User: The target is a bacterial ABC transporter domain-containing protein.

Target sequence: MPILHVANVSKSYGKHQILSNVNFSADTGQILGLIGPSGSGKTTLIKLIMGMEVPSTGTVEVLSKKVPNLELLQKIGYMAQSDALYQDLTGLENLSFFASMFLMNKNEQKDRIAYVTHIVQLENAIQKKVLTYSGGMKRRLSLAIALIQNPEILILDEPTVGIDPELRKSIWQELDRLKNDEQKTIVVTTHVMDEAEKCDELTMIREGKVITTGSPQALKEAYQVSNLEDVFLKAGGVSDAHQGPR

Starting nanobody: QVQLQESGGGLVQPGSSLRLSCAASGFTFEEAFMHWVRQAPGKGPEWVSIIDGDGTWSNYATSVKGRFSISRDNPSKTLYLQMNSLRPEDSAVYYCARLDFYEGSDFGMKMKFYRGQGTQVTVSS

Folding the sequences together gives this model.
């Protein structure tokens, strides 16, 4: 039974259709990669999954419940790029602010803050203002915020963009631990095909449509190529050939 | 573009009530989760309350639960905060807010917390 199910979803803003009949799902304890270029519809799709907008047609279900559903926000963690952090506040003050938005008593908040601080290895810096944090420390704080309510689904938007290779490796090691040891389901958006190789399942999106799905290995075999870049190119071309002009 | 305008603040005595209003435009108000956030001088922002799009579910910070009530009127695109039994520690600038996501110039989404200019509440004897 999928923990995330996107069924026949389309979304338009006036005359502009952004998503067209999108279908995919994620299973419990899986890393799902959403792959596509800027403008492919990934942002809109994430907003629909978070319940911040309603699809024009189709349904989104999380934990077998239709979205939007405010109680489901306690089950979904989101790690955005950068701009949500309060730079003039300490890491602890940032964590406390976001923790207060969830149904946790003060003892639960204290325990969760300590746990996520440890998990992302920010104990020595948590009392310092975020303004003084390196980009990597800000990324770790953003991951801690996404984990604060102990979500079952974690959505990570380009989690390694703009960080050095060693920190990138560390982030992926932590994602593997969360998946394997805590059974988290993780949805990662990325345009980096080396990172796509690390996912259990991929959904490739172009111009608001799913062009292919499958594990990295299954996709390479199905399209008879040795790398995911070529899968993406062939899936787009094969779709064009069968549908005529798009 | 998102526009939010708070009003209804003022100087009141402890134990008094105030009702804050927030006029919203530039987005589909009835689909948006809305928040109240406050900020006292020299302190960081403090989350106060959230309400879902149709007003059927809401939640509050422990410091205000039982005293404050969030509500909305979707036809007039207005968010409210009813504040009862006010205390000096409730003194702050109050903001209505919406959390939104948009695609940045880099790969990936940015998250932005939209708020208005705020309305001052001062509780003093």

Advisor: Every structure and binding outcome here is predicted, not measured.

User: The first trial changes K to G at position 110 in the binder's CDR3, where the lysine forms a salt bridge with target D83. This would impair recognition. True?

Advisor: Not true; predicted recognition stays steady. G110 only grazes target A80 and Q81, so the salt bridge seems dispensable. The starting design remains the reference, the best so far, on which each trial builds.

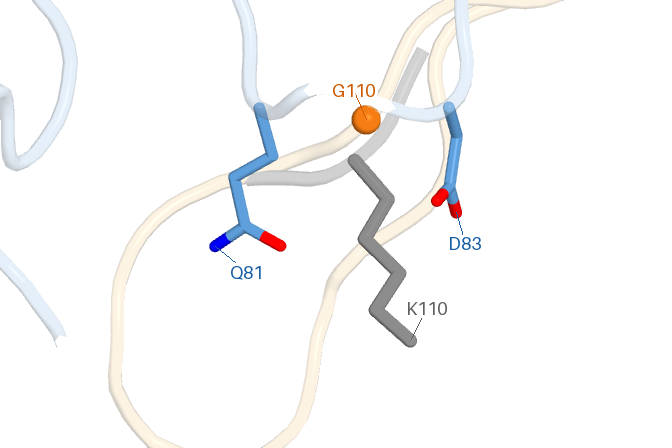
K to G at position 110, with the old side chain gray, the new residue orange, and target Q81 and D83 blue. Throughout, dashed lines are the polar contacts of just the one model drawn; the text follows the consensus of the predictions, so the two can differ.

User: In CDR2, D52 brushes target L70. Does D to E at position 52 weaken the interaction?

Advisor: No, the modelled interaction is essentially unaffected. The longer side chain reaches target N69 and L70 and hydrogen-bonds to the L70 backbone, but the mutation is not kept.

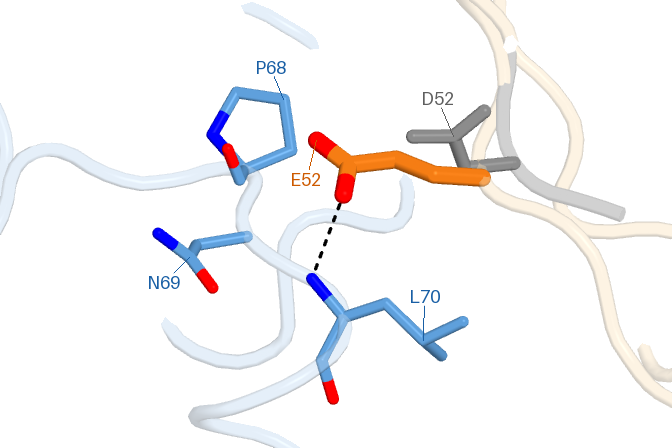
D to E at position 52, beside target P68, N69 and L70.

User: In CDR3, L99 has no stable contact, while F107 rests against target E158 and H191 and makes a backbone hydrogen bond to Q81. Is L to T at position 99 with F to T at position 107 better, worse or the same as the reference?

Advisor: Far worse, by prediction. The binder cannot be placed reliably, so its new contacts are unknown. Losing hydrophobic bulk may undermine the interface or the loop's shape, but neither mutation can be blamed alone.

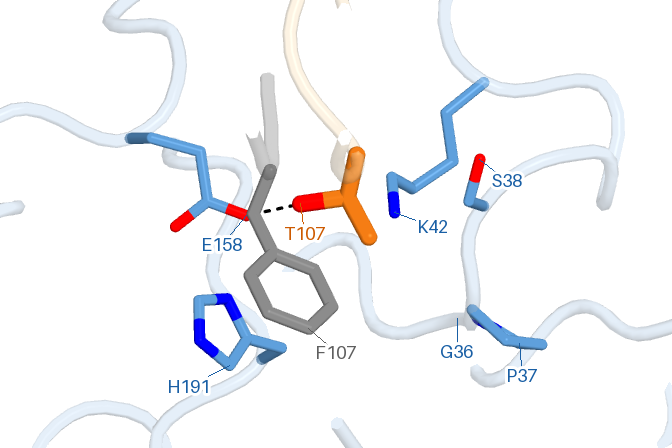
F to T at position 107, with target S38, E158 and H191.

User: In CDR1, E31 lacks a lasting contact and H35 skims target M101. E to M at position 31 plus H to F at position 35 would impair recognition. True?

Advisor: Not true; computed recognition holds steady. M31 lies against target E53 and F35 against target M101, with no evident benefit.

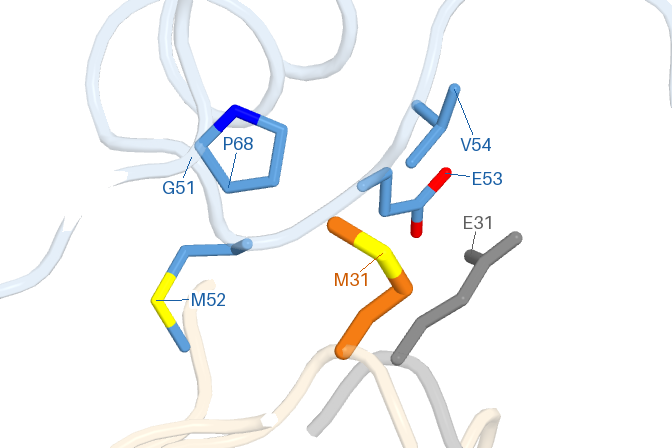
E to M at position 31, near target M52, E53 and V54.

User: N59 in CDR2 just reaches target L103. Does N to Y at position 59 weaken the interaction?

Advisor: No, it is predicted to be essentially unchanged. The ring covers target L70 and L103, but that extra hydrophobic contact appears to add little.

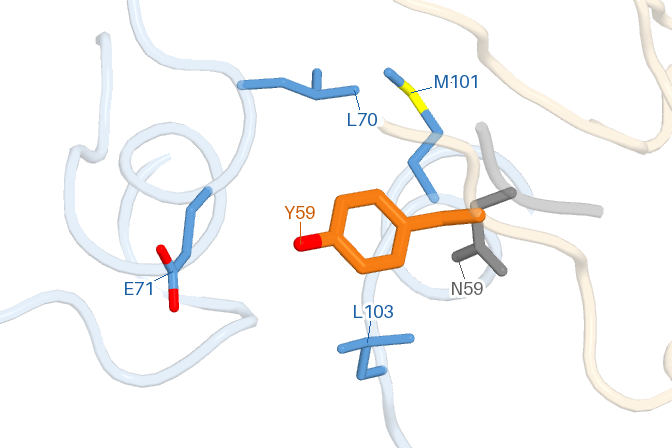
N to Y at position 59, with target L70 and L103.

User: G108 in CDR3 lightly contacts target Q81, D157 and E158. Is G to V at position 108 better, worse or the same?

Advisor: About the same in the predictions. V108 leans on target Q81, while binder F107 trades target H191 for S38, perhaps an even exchange.

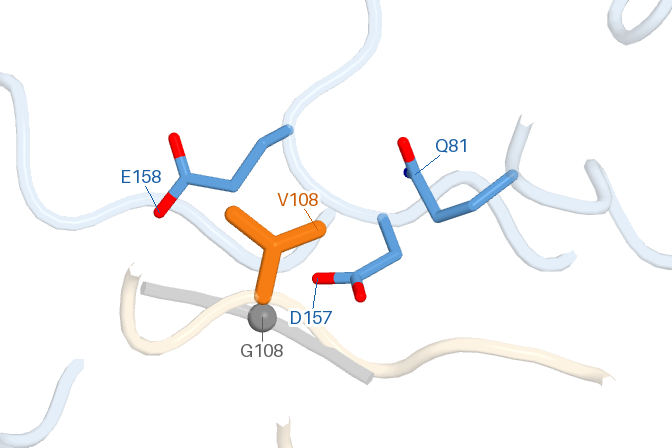
G to V at position 108, among target Q81, D157 and E158.

User: Back in CDR2, N to M at position 59 replaces the asparagine grazing target L103. Recognition would suffer. True?

Advisor: Not true; it is expected to stay level. Like tyrosine, methionine meets target L70 and L103, and binder E31 gains a salt bridge with target K11. The starting design is still the reference.

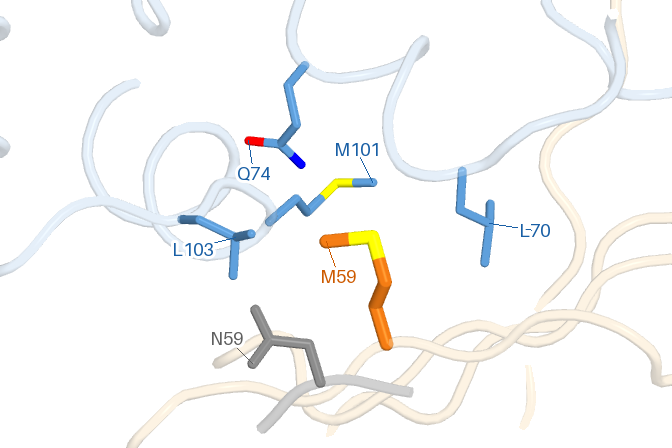
N to M at position 59, near target L70 and L103.

User: W57 in CDR2 lies against target L70 and E71. Does W to D at position 57 weaken the interaction?

Advisor: No, the predicted interaction tightens greatly, and this becomes the reference. D57 keeps target L70 but leaves E71. Elsewhere, binder E31 forms a salt bridge with target K11, and binder D100 approaches the like-charged target E53. Possibly the bulky indole hinders seating, which a smaller polar residue allows.

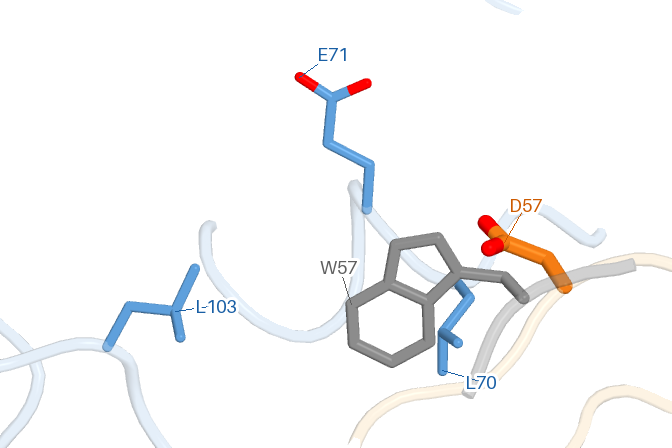
W to D at position 57, with target L70, E71 and L103.

User: S105 in CDR3 has no consistent target contact. Is S to D at position 105 better, worse or the same as the new reference?

Advisor: The same, as modelled. Aspartate finds no partner either, which probably explains why.

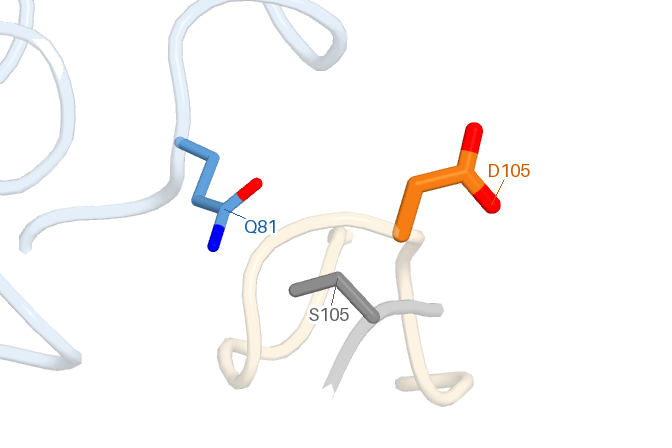
S to D at position 105, shown with target Q81.

User: F113 in CDR3 only brushes target Y86. F to V at position 113 would impair recognition. True?

Advisor: True, recognition is predicted to be impaired. V113 has no stable target contact, although binder F107 gains a backbone hydrogen bond to target Q81 and binder M111 reaches target F98. These contacts do not explain the loss; the ring may support the loop.

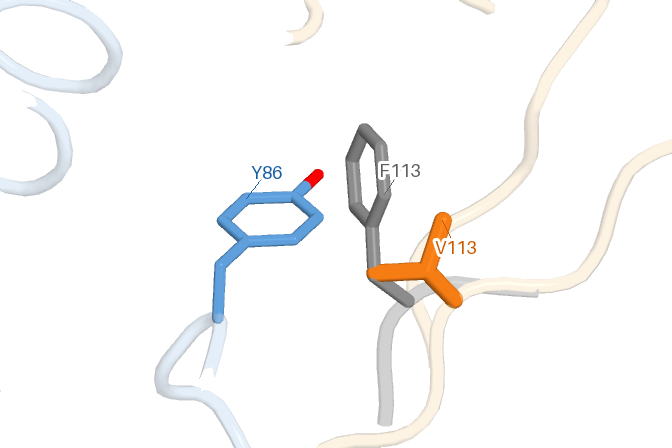
F to V at position 113, shown with target Y86.

User: M111 in CDR3 nestles against target Y78, A80 and A84. Does M to H at position 111 weaken the interaction?

Advisor: Yes, it weakens the computed interaction. H111 hydrogen-bonds to target S82 and, backbone to backbone, to D83, but loses Y78. This largely nonpolar patch seems to prefer a flexible hydrophobic side chain.

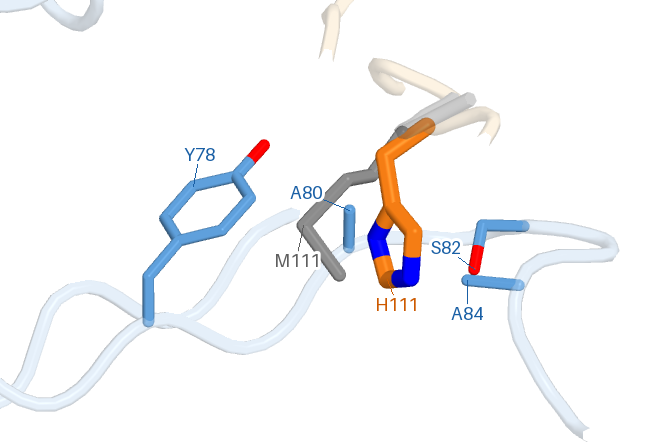
M to H at position 111, among target Y78, A80, S82 and A84.

User: In CDR1, F33 covers target G51, L70 and L73, and H35 skims target M101. Is F to Q at position 33 with H to W at position 35 better, worse or the same?

Advisor: Worse, by prediction. Q33 keeps target L70 and hydrogen-bonds to the G51 backbone but loses L73, while W35 presses on target M101. Either reduced hydrophobic cover or the tryptophan's bulk could be responsible.

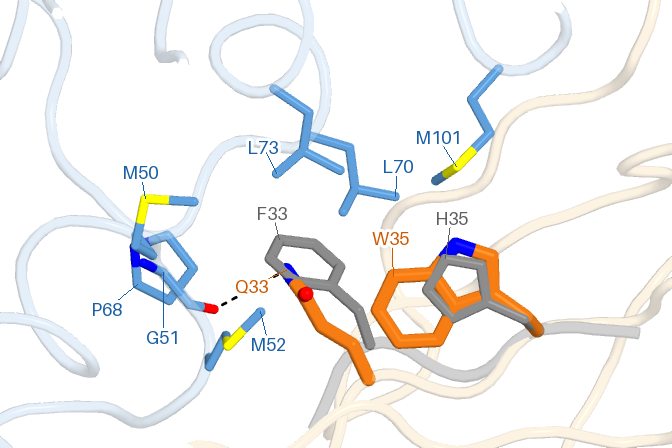
F to Q at position 33 and H to W at position 35, with target G51, L70, L73 and M101.

User: E103 in CDR3 touches target S38 and hydrogen-bonds to the G39 backbone. E to P at position 103 would impair recognition. True?

Advisor: Not true; modelled recognition barely moves. Proline gives up those contacts, suggesting they contribute little.

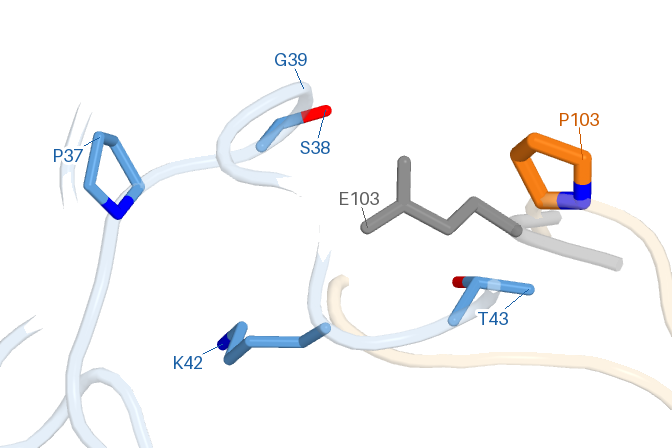
E to P at position 103, near target S38, G39 and T43.

User: M109 in CDR3 sits against target T43, I46 and D157, with backbone hydrogen bonds to Q81 and D157. Does M to F at position 109 weaken the interaction?

Advisor: No, predicted binding is essentially unaffected. Phenylalanine preserves these contacts, so the site apparently accepts either hydrophobic side chain. The reference keeps methionine.

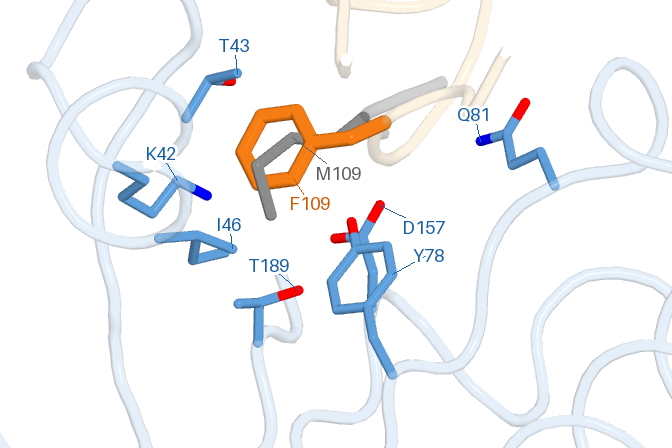
M to F at position 109, among target T43, I46, Q81 and D157.

User: Binder D57 contacts target L70, and binder K110 contacts target D83. Is D to Q at position 57 with K to G at position 110 better, worse or the same?

Advisor: Better in the predictions, and both mutations enter the reference. Q57 still touches target L70 and adds hydrogen bonds to N69 and the L70 backbone, while G110 grazes target Q81 and D83. Glycine alone was neutral, which points toward the longer, uncharged amide, though that earlier trial had a different background.

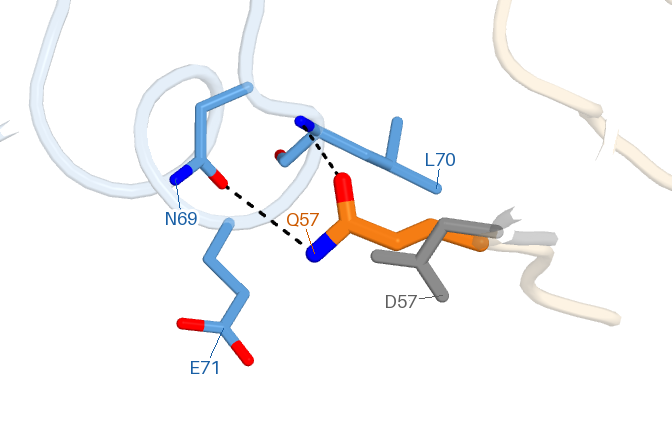
D to Q at position 57, beside target N69, L70 and E71.

User: F101 in CDR3 contacts target I46, K47, M52 and Y78, with a backbone hydrogen bond to K47. F to I at position 101 would impair recognition. True?

Advisor: Not true; recognition is predicted to improve, making this the reference. I101 retains target K47, M52 and Y78, without I46 or the hydrogen bond. Target E53 gains a salt bridge with binder R98 but also nears the like-charged binder E31, and binder M109 loses target Y78. The smaller hydrophobic residue may let the loop settle more favorably.

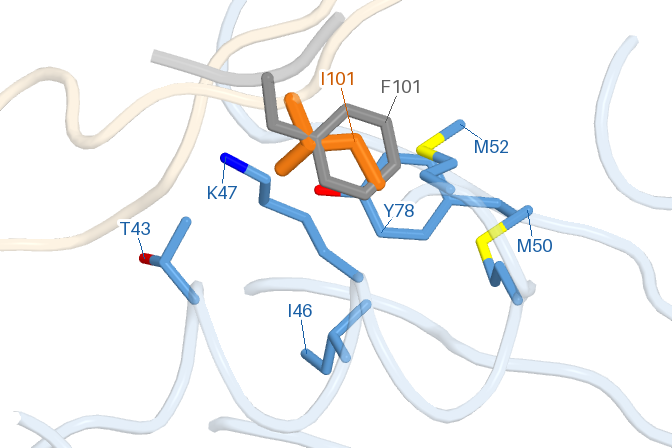
F to I at position 101, with target I46, K47, M52 and Y78.

User: In CDR3, S105 still has no lasting contact, and F113 now rests on target F97. Does S to R at position 105 with F to L at position 113 weaken the interaction?

Advisor: Yes, the modelled interaction weakens. R105 finds no stable partner, and L113 only brushes target Y86. Binder I101 gains a backbone hydrogen bond to target K47, but binder R98 and L99 lose target E53 and M52, respectively. Losing the ring is a plausible cause, given the valine result, but arginine may contribute.

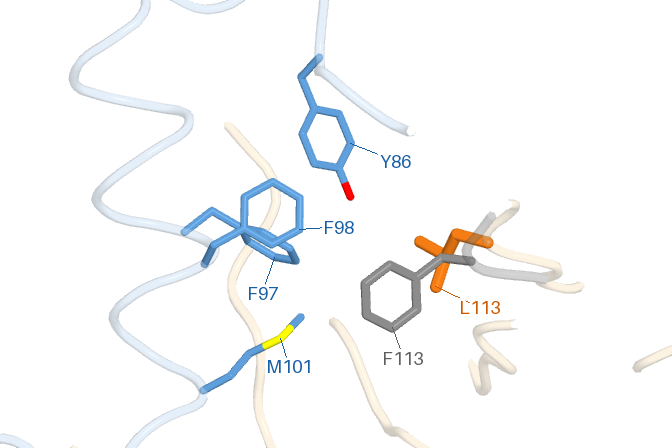
F to L at position 113, with target Y86 and F97.

User: Which design ranks highest overall?

Advisor: The one with W to Q at position 57, F to I at position 101 and K to G at position 110. Its predicted binding is far better than the start's, and its interface is confidently modelled.

Final sequence: QVQLQESGGGLVQPGSSLRLSCAASGFTFEEAFMHWVRQAPGKGPEWVSIIDGDGTQSNYATSVKGRFSISRDNPSKTLYLQMNSLRPEDSAVYYCARLDIYEGSDFGMGMKFYRGQGTQVTVSS

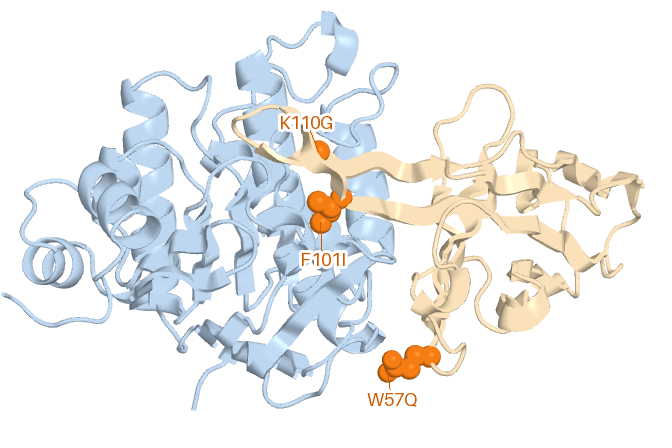
The final complex, with the target pale blue, the binder pale orange and side chains differing from the start as orange spheres.

User: What does this target want from a binder?

Advisor: The predictions favor a broad hydrophobic surface with polar contacts around it. In CDR3, that means isoleucine over phenylalanine at 101 against target K47, M52 and Y78, methionine or phenylalanine at 109 against target T43 and I46, methionine at 111 against target Y78 and A84, and phenylalanine at 113 near target F97. Binder framework residues V37, P45 and W47 also cover F97, while binder R98 and D100 pair with target E53 and K47, though none of these was varied. At binder position 57, a smaller polar residue is favored over tryptophan, with glutamine able to bond to target N69 and L70.

The predictions argue against histidine at binder position 111 or a smaller aliphatic residue at 113. Keeping binder F33, L99 and F107 looks prudent, though that evidence comes from paired mutations. Binder positions 52, 59, 103, 108 and 110 tolerate the substitutions tried, and adding contacts there does not by itself improve predicted binding.